# Fitting a helical minibinder to an HNH endonuclease

A binder at this site has to cover an exposed tryptophan and a scatter of aliphatic side chains while accommodating the charged residues and open backbone around them. The target was an HNH endonuclease from Actinomycetes, and the binder was a 79-residue miniprotein that met it with two helices.

Target sequence: MVWCGWRCVEYVDDGVRNWHGAVRNPRIRRRFWARCVPDLGSGCVVWTGAISGRGHGRFWVGQGWVVIAHRYAWALTHDQIPPAMIAHRCDNPICQNPDHLVASSPRENAMDWVHRRDTIGSPLRDVRGAHGRAIAIRQAVREGRDLTAVLAEGISDADRRQIPLW

Starting binder sequence: MDLEYIIRFFEKFMELMATIFKEFKKNGNPESAKEIIRALAENYISRMEKRLERSGSPDLSPVFRELYNIFLEKILKFL

Co-folded model of the target and the binder:
């Protein structure tokens, strides 16, 4: 996937790597979850390790093999090689909660991107960009801050003027 | 911080862990879920303890840790 924003999964060619060995190894699992912190407000499980330029978690499995973190979380949950595309129903690209991960097709992912690009409050409209938004979320979790406030900081002034007051 | 806040915290925590456990159990991997719940609980509780220390409320750390042990054992036995 060459156009991926925070919502698009990064396409990674893992074809020759041993996914079953990785998800069935307790030392690798322990290292993975050591980088994960639950956020009770959103229900997300936030990645606190390295973040890619597209705003996804990066996880060193071992021996020169780096995967996108939520692909590891999905693969572990299902005990399967992950599909080409895994999306976040929570719109948090560094979330590792398996309940928030959905197998997706390239077409579905592109259609979701088109629709969400025009939605006020959408992560795709965040003034910090996909990477900057992910960094801010990670930092807030590291500091124990409320993610609601951190996400609100990414809303543009124009979008703020259009948010309902309820 | 009062007891009602602590209770609400652990209720939300248990709800989230149960959701994660359900996904793993549905896929035939409940022992991995218990391992993950234990790790996530420790990660969260450790950060809460540091937050209490920074805010000048260190006396509450032993309370959170004691409640953590009680709730975690209940979750893992019940699930």
């Amino acid at each position: 996937m060459v156009w991926c924003g925070w919502r698009c999964v990064e396409y990674v060619d893992d074809g020759v790597r041993n996914w079953h060995g990785a998800v069935r190894n307790p030392r690798i699992r322990r290292r993975f979850w050591a980088r994960c912190v639950p956020d009770l407000g959103s229900g997300c499980v936030v990645w606190t390790g390295a973040i890619s330029g597209r705003g996804h978690g990066r996880f060193w499995v071992g021996q020169g093999w780096v995967v996108i973190a939520h692909r590891y979380a999905w693969a572990l949950t299902h005990d399967q090689i992950p599909p080409a595309m895994i999306a976040h129903r929570c719109d948090n690209p560094i979330c590792q909660n398996p309940d928030h991960l959905v197998a997706s097709s390239p077409r579905e992912n592109a259609m979701d991107w088109v629709h969400r690009r025009d939605t006020i409050g959408s992560p795709l409209r965040d003034v910090r960009g996909a990477h900057g938004r992910a960094i801010a979320i990670r930092q807030a979790v590291r500091e124990g801050r409320d993610l609601t406030a951190v996400l609100a900081e990414g809303i543009s002034d124009a979008d703020r003027r259009q948010i309902p007051l309820w | 911080m009062d007891l009602e806040y602590i209770i609400r915290f652990f209720e939300k925590f248990m709800e989230l862990m149960a959701t994660i456990f359900k996904e793993f159990k549905k896929n035939g991997n409940p022992e991995s879920a218990k391992e993950i719940i234990r790790a996530l609980a420790e990660n969260y509780i450790s950060r809460m303890e540091k937050r209490l220390e920074r805010s000048g409320s260190p006396d509450l750390s032993p309370v959170f840790r004691e409640l953590y042990n009680i709730f975690l054992e209940k979750i893992l036995k019940f699930l």

All structures here were predicted, and the effect of each mutation was deduced from the modelled interface rather than measured. Each mutant was compared with its parent, the best design up to that point. Mutations always refer to the binder. Both chains have a leucine at position 40, so the chain is specified wherever it appears.

## The target face along binder helix 2

L40I was predicted to destabilize the complex, and the parent was kept. Binder L40 had rested against target C36, P38 and V45, whereas the mutant could not be placed on the target with confidence. Isoleucine is about as hydrophobic as leucine but branches closer to the backbone, so this patch may be sensitive to side-chain shape.

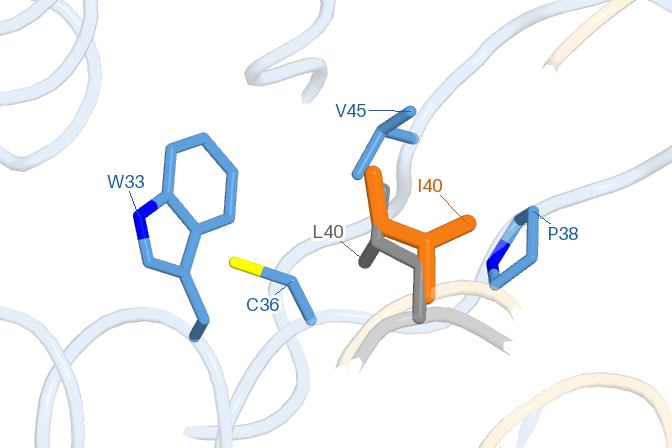
L40I, overlaid on the parent's pose, is shown with target W33, C36, P38 and V45, with the old side chain in gray, the new one in orange and target residues in blue. Here and below, any dashes link polar atoms that lie close in one sampled model; the description keeps to bonds found in a majority of the models.

A39I improved predicted binding and became the parent. The alanine on helix 2 had only grazed target W33, but isoleucine packed against both W33 and R30, and binder E35 gained a salt bridge to R30. The larger side chain probably filled unused space between the indole ring and the aliphatic stem of the arginine.

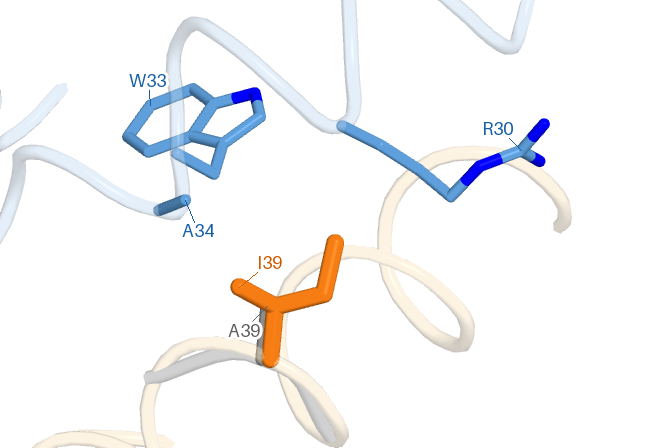
A39I is shown with target R30, W33 and A34.

With R54H, predicted binding was essentially unchanged, and the mutation was not retained. In this parent, the arginine far along helix 2 only brushed target E143, and histidine made no consistent contact. Binder F24 also lost its packing on target P98. Position 54 appeared to contribute little at this stage.

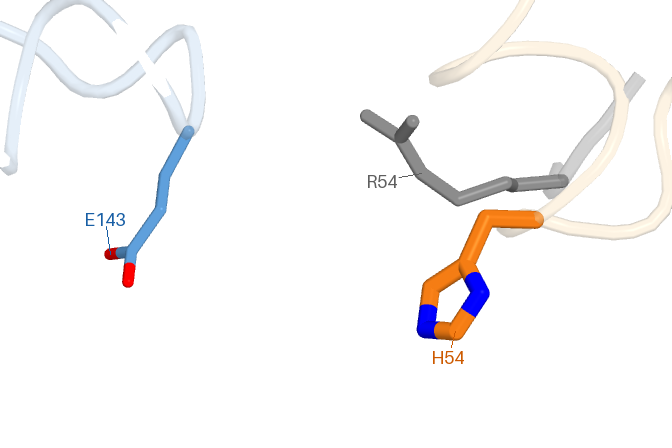
R54H is shown with target E143.

R51K left predicted binding about the same, so the arginine stayed. It had donated a hydrogen bond to the backbone of target G144, a residue that the shorter lysine scarcely reached. That bond was probably worth little, as is common at an exposed edge where water can take its place.

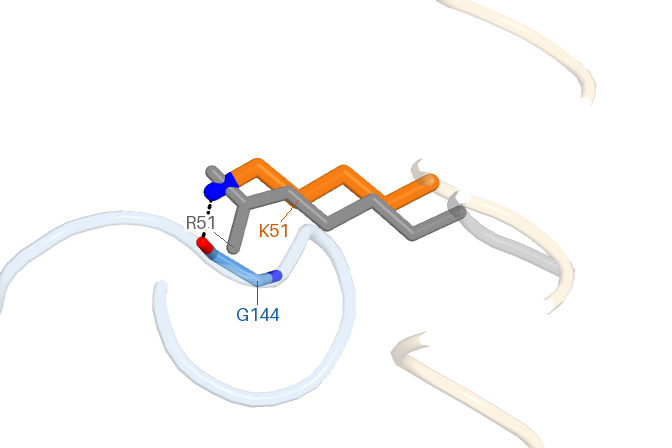
R51K is shown with target G144.

## Around target W33

I36A was predicted to stabilize the complex and was carried forward. Both isoleucine and alanine at this helix 2 position packed on target W33. With the smaller residue, however, binder I20 reached target P98 and binder E35 packed against target R29. Removing bulk may have let both helices settle closer to the surface.

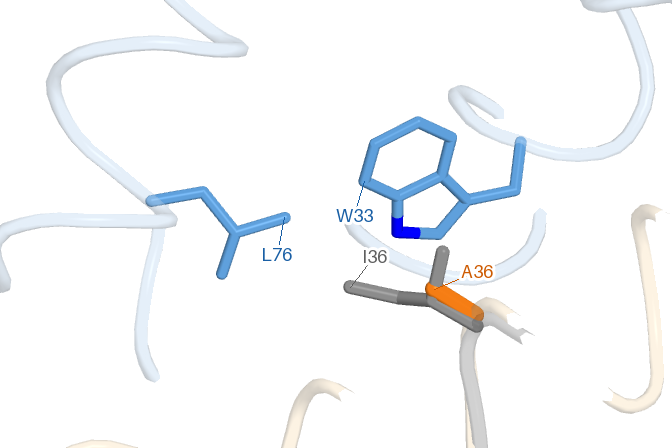
I36A is shown with target W33 and L76.

F24N sharply reduced predicted binding and was discarded. From helix 1, the phenylalanine had packed among target W33, L76, T77 and P98, while asparagine made only glancing contact with W33, T77 and P98. A hydrogen bond to the target L76 backbone was lost from binder N29 and gained by binder N27. The small amide presumably left a largely hydrophobic hollow underfilled.

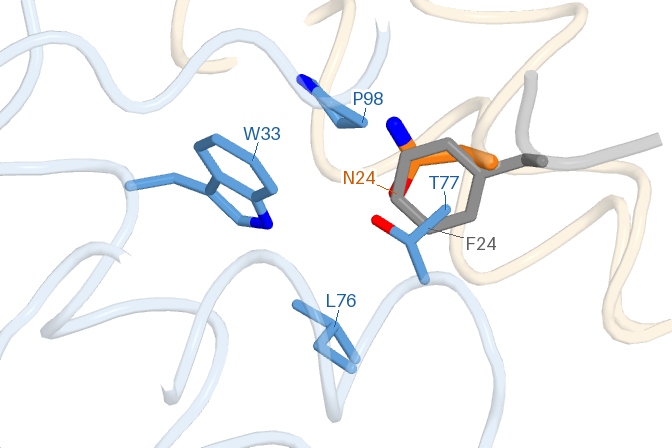
F24N is shown with target W33, L76, T77 and P98.

For I20F, predicted binding hardly moved, and the parent stood. Isoleucine on helix 1 had touched target P98, and phenylalanine extended this packing to W33 and V45. Binder N43 also gained a hydrogen bond to the target A34 backbone. The ring was accommodated, but the contacts did not explain why it brought no benefit.

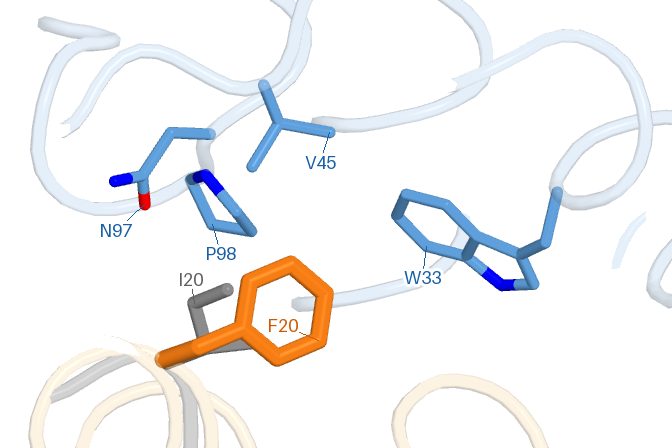
I20F is shown with target W33, V45, N97 and P98.

A36Y was predicted to destabilize the complex strongly and was dropped. Tyrosine kept the alanine's contact with target W33 and added packing and a hydrogen bond to R29. Yet the two contacts that had arrived with I36A, binder I20 on target P98 and binder E35 packing on target R29, disappeared. Alanine ranked above both isoleucine and tyrosine, suggesting that bulk here props the partners apart.

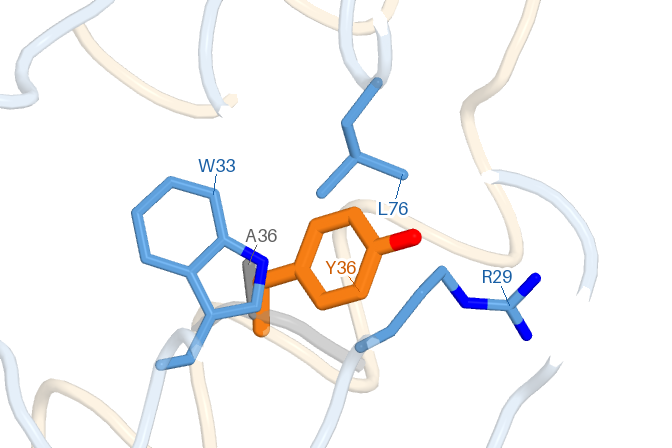
A36Y is shown with target R29, W33 and L76.

Predicted binding fell steeply with N43E, which was not kept. The asparagine in the middle of helix 2 had hydrogen-bonded to the backbone of target W33 and C36, and the mutant had no reliable binding pose. An amide can donate hydrogen bonds to backbone carbonyls, whereas a charged carboxylate cannot. Glutamate probably removed that pairing while pushing a longer, negative side chain toward the oxygens.

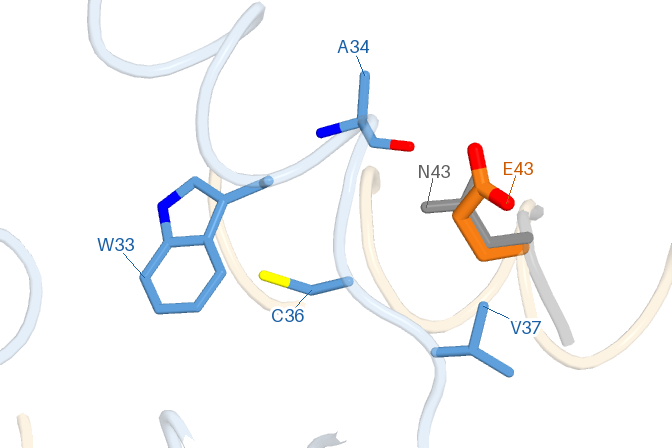
N43E, overlaid on the parent's pose, is shown with target W33, A34, C36 and V37.

## The loop carrying target L40

K12L greatly reduced predicted binding, and the lysine was retained. In the parent, this helix 1 residue lay only lightly against target L40, yet with leucine the model found no convincing placement for the binder. So faint a contact did not account for the loss, and the cause remained unclear.

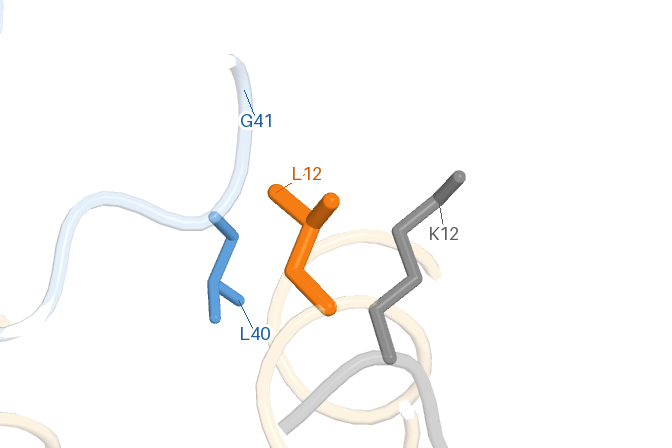
K12L, overlaid on the parent's pose, is shown with target L40 and G41.

L16N was predicted to stabilize the complex and became the new parent. One helical turn from binder K12, the leucine had packed on target L40 and G43. Asparagine kept the contact with target L40 and hydrogen-bonded to its backbone. Binder K12 now packed on that leucine too, binder T19 formed a hydrogen bond to target N97, and binder I20 reached target V45. A compact polar group may suit the loop's exposed backbone, although the gain could also have come from these neighboring adjustments.

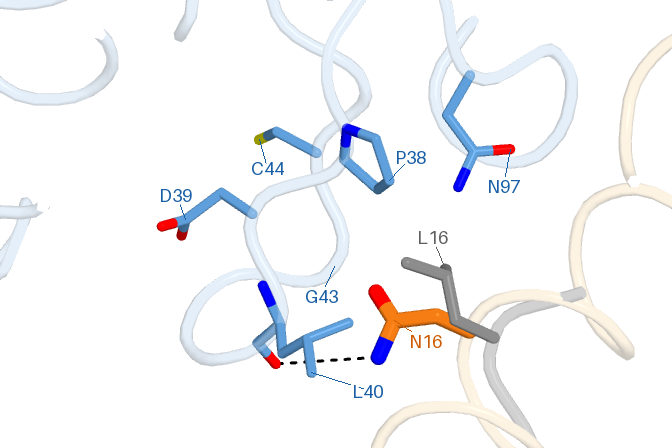
L16N is shown with target P38, D39, L40, G43, C44 and N97.

## The target segment from V141 to L147

R47Y improved predicted binding and was carried forward. The arginine on helix 2 had packed only on target V37. Tyrosine kept that contact, added V141, G144, R145 and L147, and hydrogen-bonded to the backbone of R145 and L147. A rigid ring tipped with a hydroxyl plausibly suited this mixture of aliphatic surface and open backbone.

Nearby, binder R51 gained packing and a salt bridge with target D146, while binder R54 came close to the like charge of target R145. The improvement came despite the loss of binder N16's hydrogen bond to the loop, and of the contacts that binder I20 and binder L40 had made with target V45.

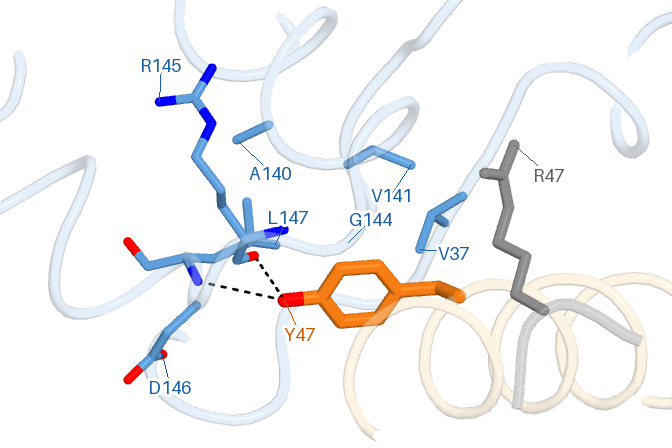
R47Y is shown with target V37, A140, V141, G144, R145, D146 and L147.

## The flanks near target T77, D99 and R142

E23W reduced predicted binding and was set aside. The glutamate on helix 1 had packed on target P98 and D99, despite sharing the aspartate's negative charge. Tryptophan removed that repulsion, kept the packing, reached H78 and hydrogen-bonded to D99. Elsewhere, binder K50 gained a hydrogen bond to the target R142 backbone, and binder T19 lost its bond to target N97. These mostly attractive-looking changes did not explain the decline.

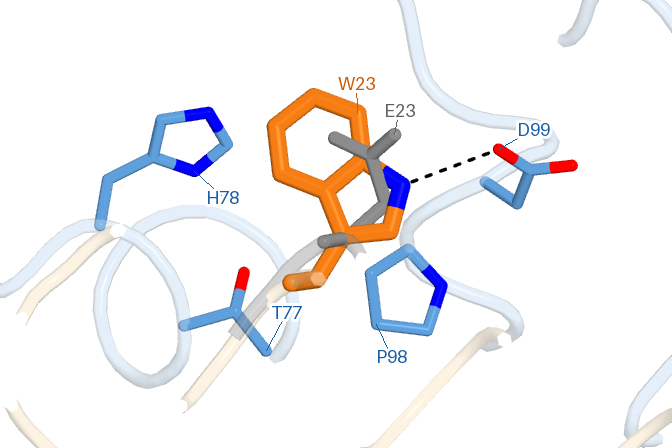
E23W is shown with target T77, H78, P98 and D99.

N27A made no appreciable difference to predicted binding, so the parent remained. Near the end of helix 1, alanine packed on target T77 and H78 just as asparagine had, suggesting that the amide was dispensable. The bond from binder T19 to target N97 vanished here too, so its loss alone was unlikely to explain E23W.

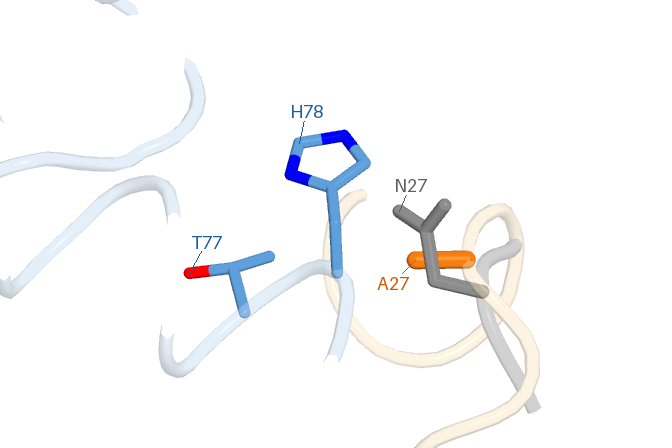
N27A is shown with target T77 and H78.

K50E was predicted to destabilize the complex severely and was rejected. The lysine on helix 2 had only skimmed target V141, R142 and G144, but the mutant yielded no trustworthy pose. The contacts alone did not explain this. One possibility is that a carboxylate was repelled by target E143 and by the backbone carbonyls exposed where the target helix ends.

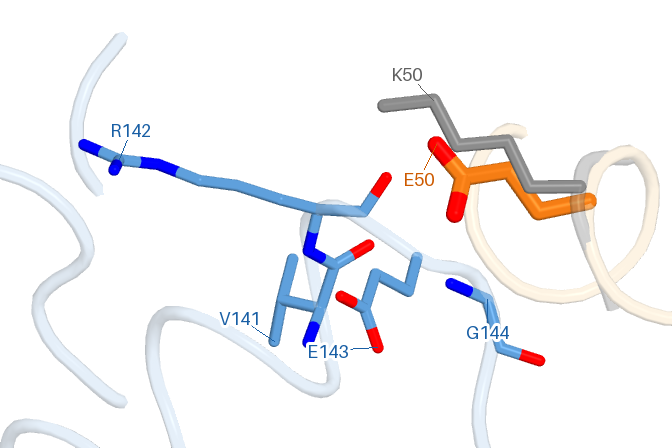
K50E, overlaid on the parent's pose, is shown with target V141, R142, E143 and G144.

Predicted binding was reduced by E23F, and the glutamate stayed. Phenylalanine kept the packing on target P98 and D99 and added T77. However, binder N27 lost its contact with target T77, binder I20 left target P98, and binder T19 lost its bond to target N97. Both aromatic replacements fared worse than glutamate, so this partly polar edge may prefer a flexible, well-hydrated side chain to a large ring.

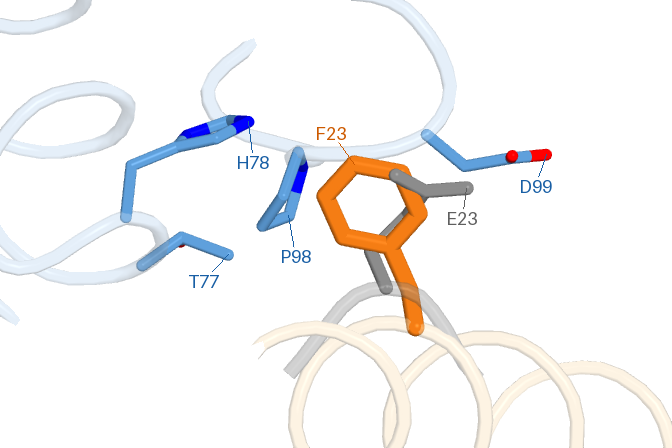
E23F is shown with target T77, H78, P98 and D99.

F24L left predicted binding roughly unchanged and was not adopted. Leucine preserved the phenylalanine's packing on target W33 and P98 but gave up L76 and T77. Binder N27 traded packing on target T77 for hydrogen bonds to the backbone of L76 and T77, while binder T19 and I20 lost their contacts with target N97 and P98, respectively. Set beside F24N, this suggested that position 24 needed hydrophobic contact with W33 and P98 more than an aromatic ring.

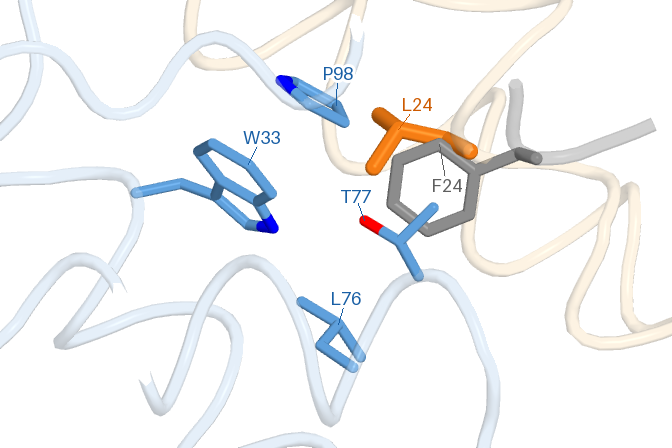
F24L is shown with target W33, L76, T77 and P98.

N27L was predicted to destabilize the complex, leaving the parent in place. Leucine touched the same target residues as asparagine, T77 and H78, so the contacts offered no explanation. Since alanine had been tolerated, a larger hydrophobic group may simply fit this polar rim poorly.

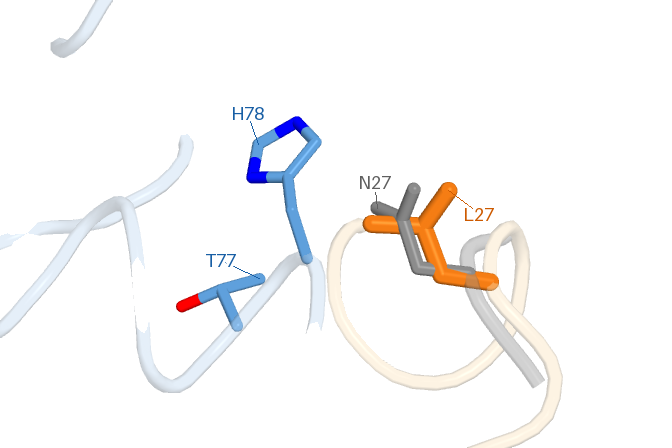
N27L is shown with target T77 and H78.

## The assembled interface

The best design combined A39I, I36A, L16N and R47Y. Its predicted binding was far better than that of the starting binder, and its interface was modelled with confidence.

Final binder sequence: MDLEYIIRFFEKFMENMATIFKEFKKNGNPESAKEAIRILAENYISYMEKRLERSGSPDLSPVFRELYNIFLEKILKFL

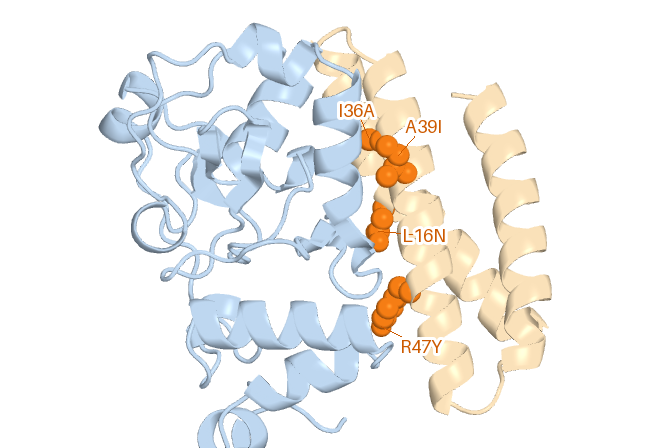
The whole final complex is shown with the target in pale blue, the binder in pale orange and the side chains that differ from the start as orange spheres.

The predictions favored a closely fitted hydrophobic core around target W33, P38 and P98. On the binder, that meant phenylalanine or leucine at position 24, leucine at 40, isoleucine at 39 and a small alanine at 36. They also favored side chains able to meet exposed target backbone: asparagine at 43 for W33 and C36, and tyrosine at 47 for R145 and L147. Asparagine was preferred to leucine at 16, beside the target L40 loop, although its hydrogen bond did not persist.

At the margins, the predictions favored keeping binder K12, E23 and K50, with asparagine or alanine at 27, while positions 20, 51 and 54 tolerated the replacements tried. They argued against bulk at 36, a small polar residue at 24, isoleucine at 40, glutamate at 43 or 50, aromatic rings at 23, and leucine at 12 or 27. Extra contacts alone did not ensure better predicted binding, and a residue that scarcely touched the target was not always safe to replace.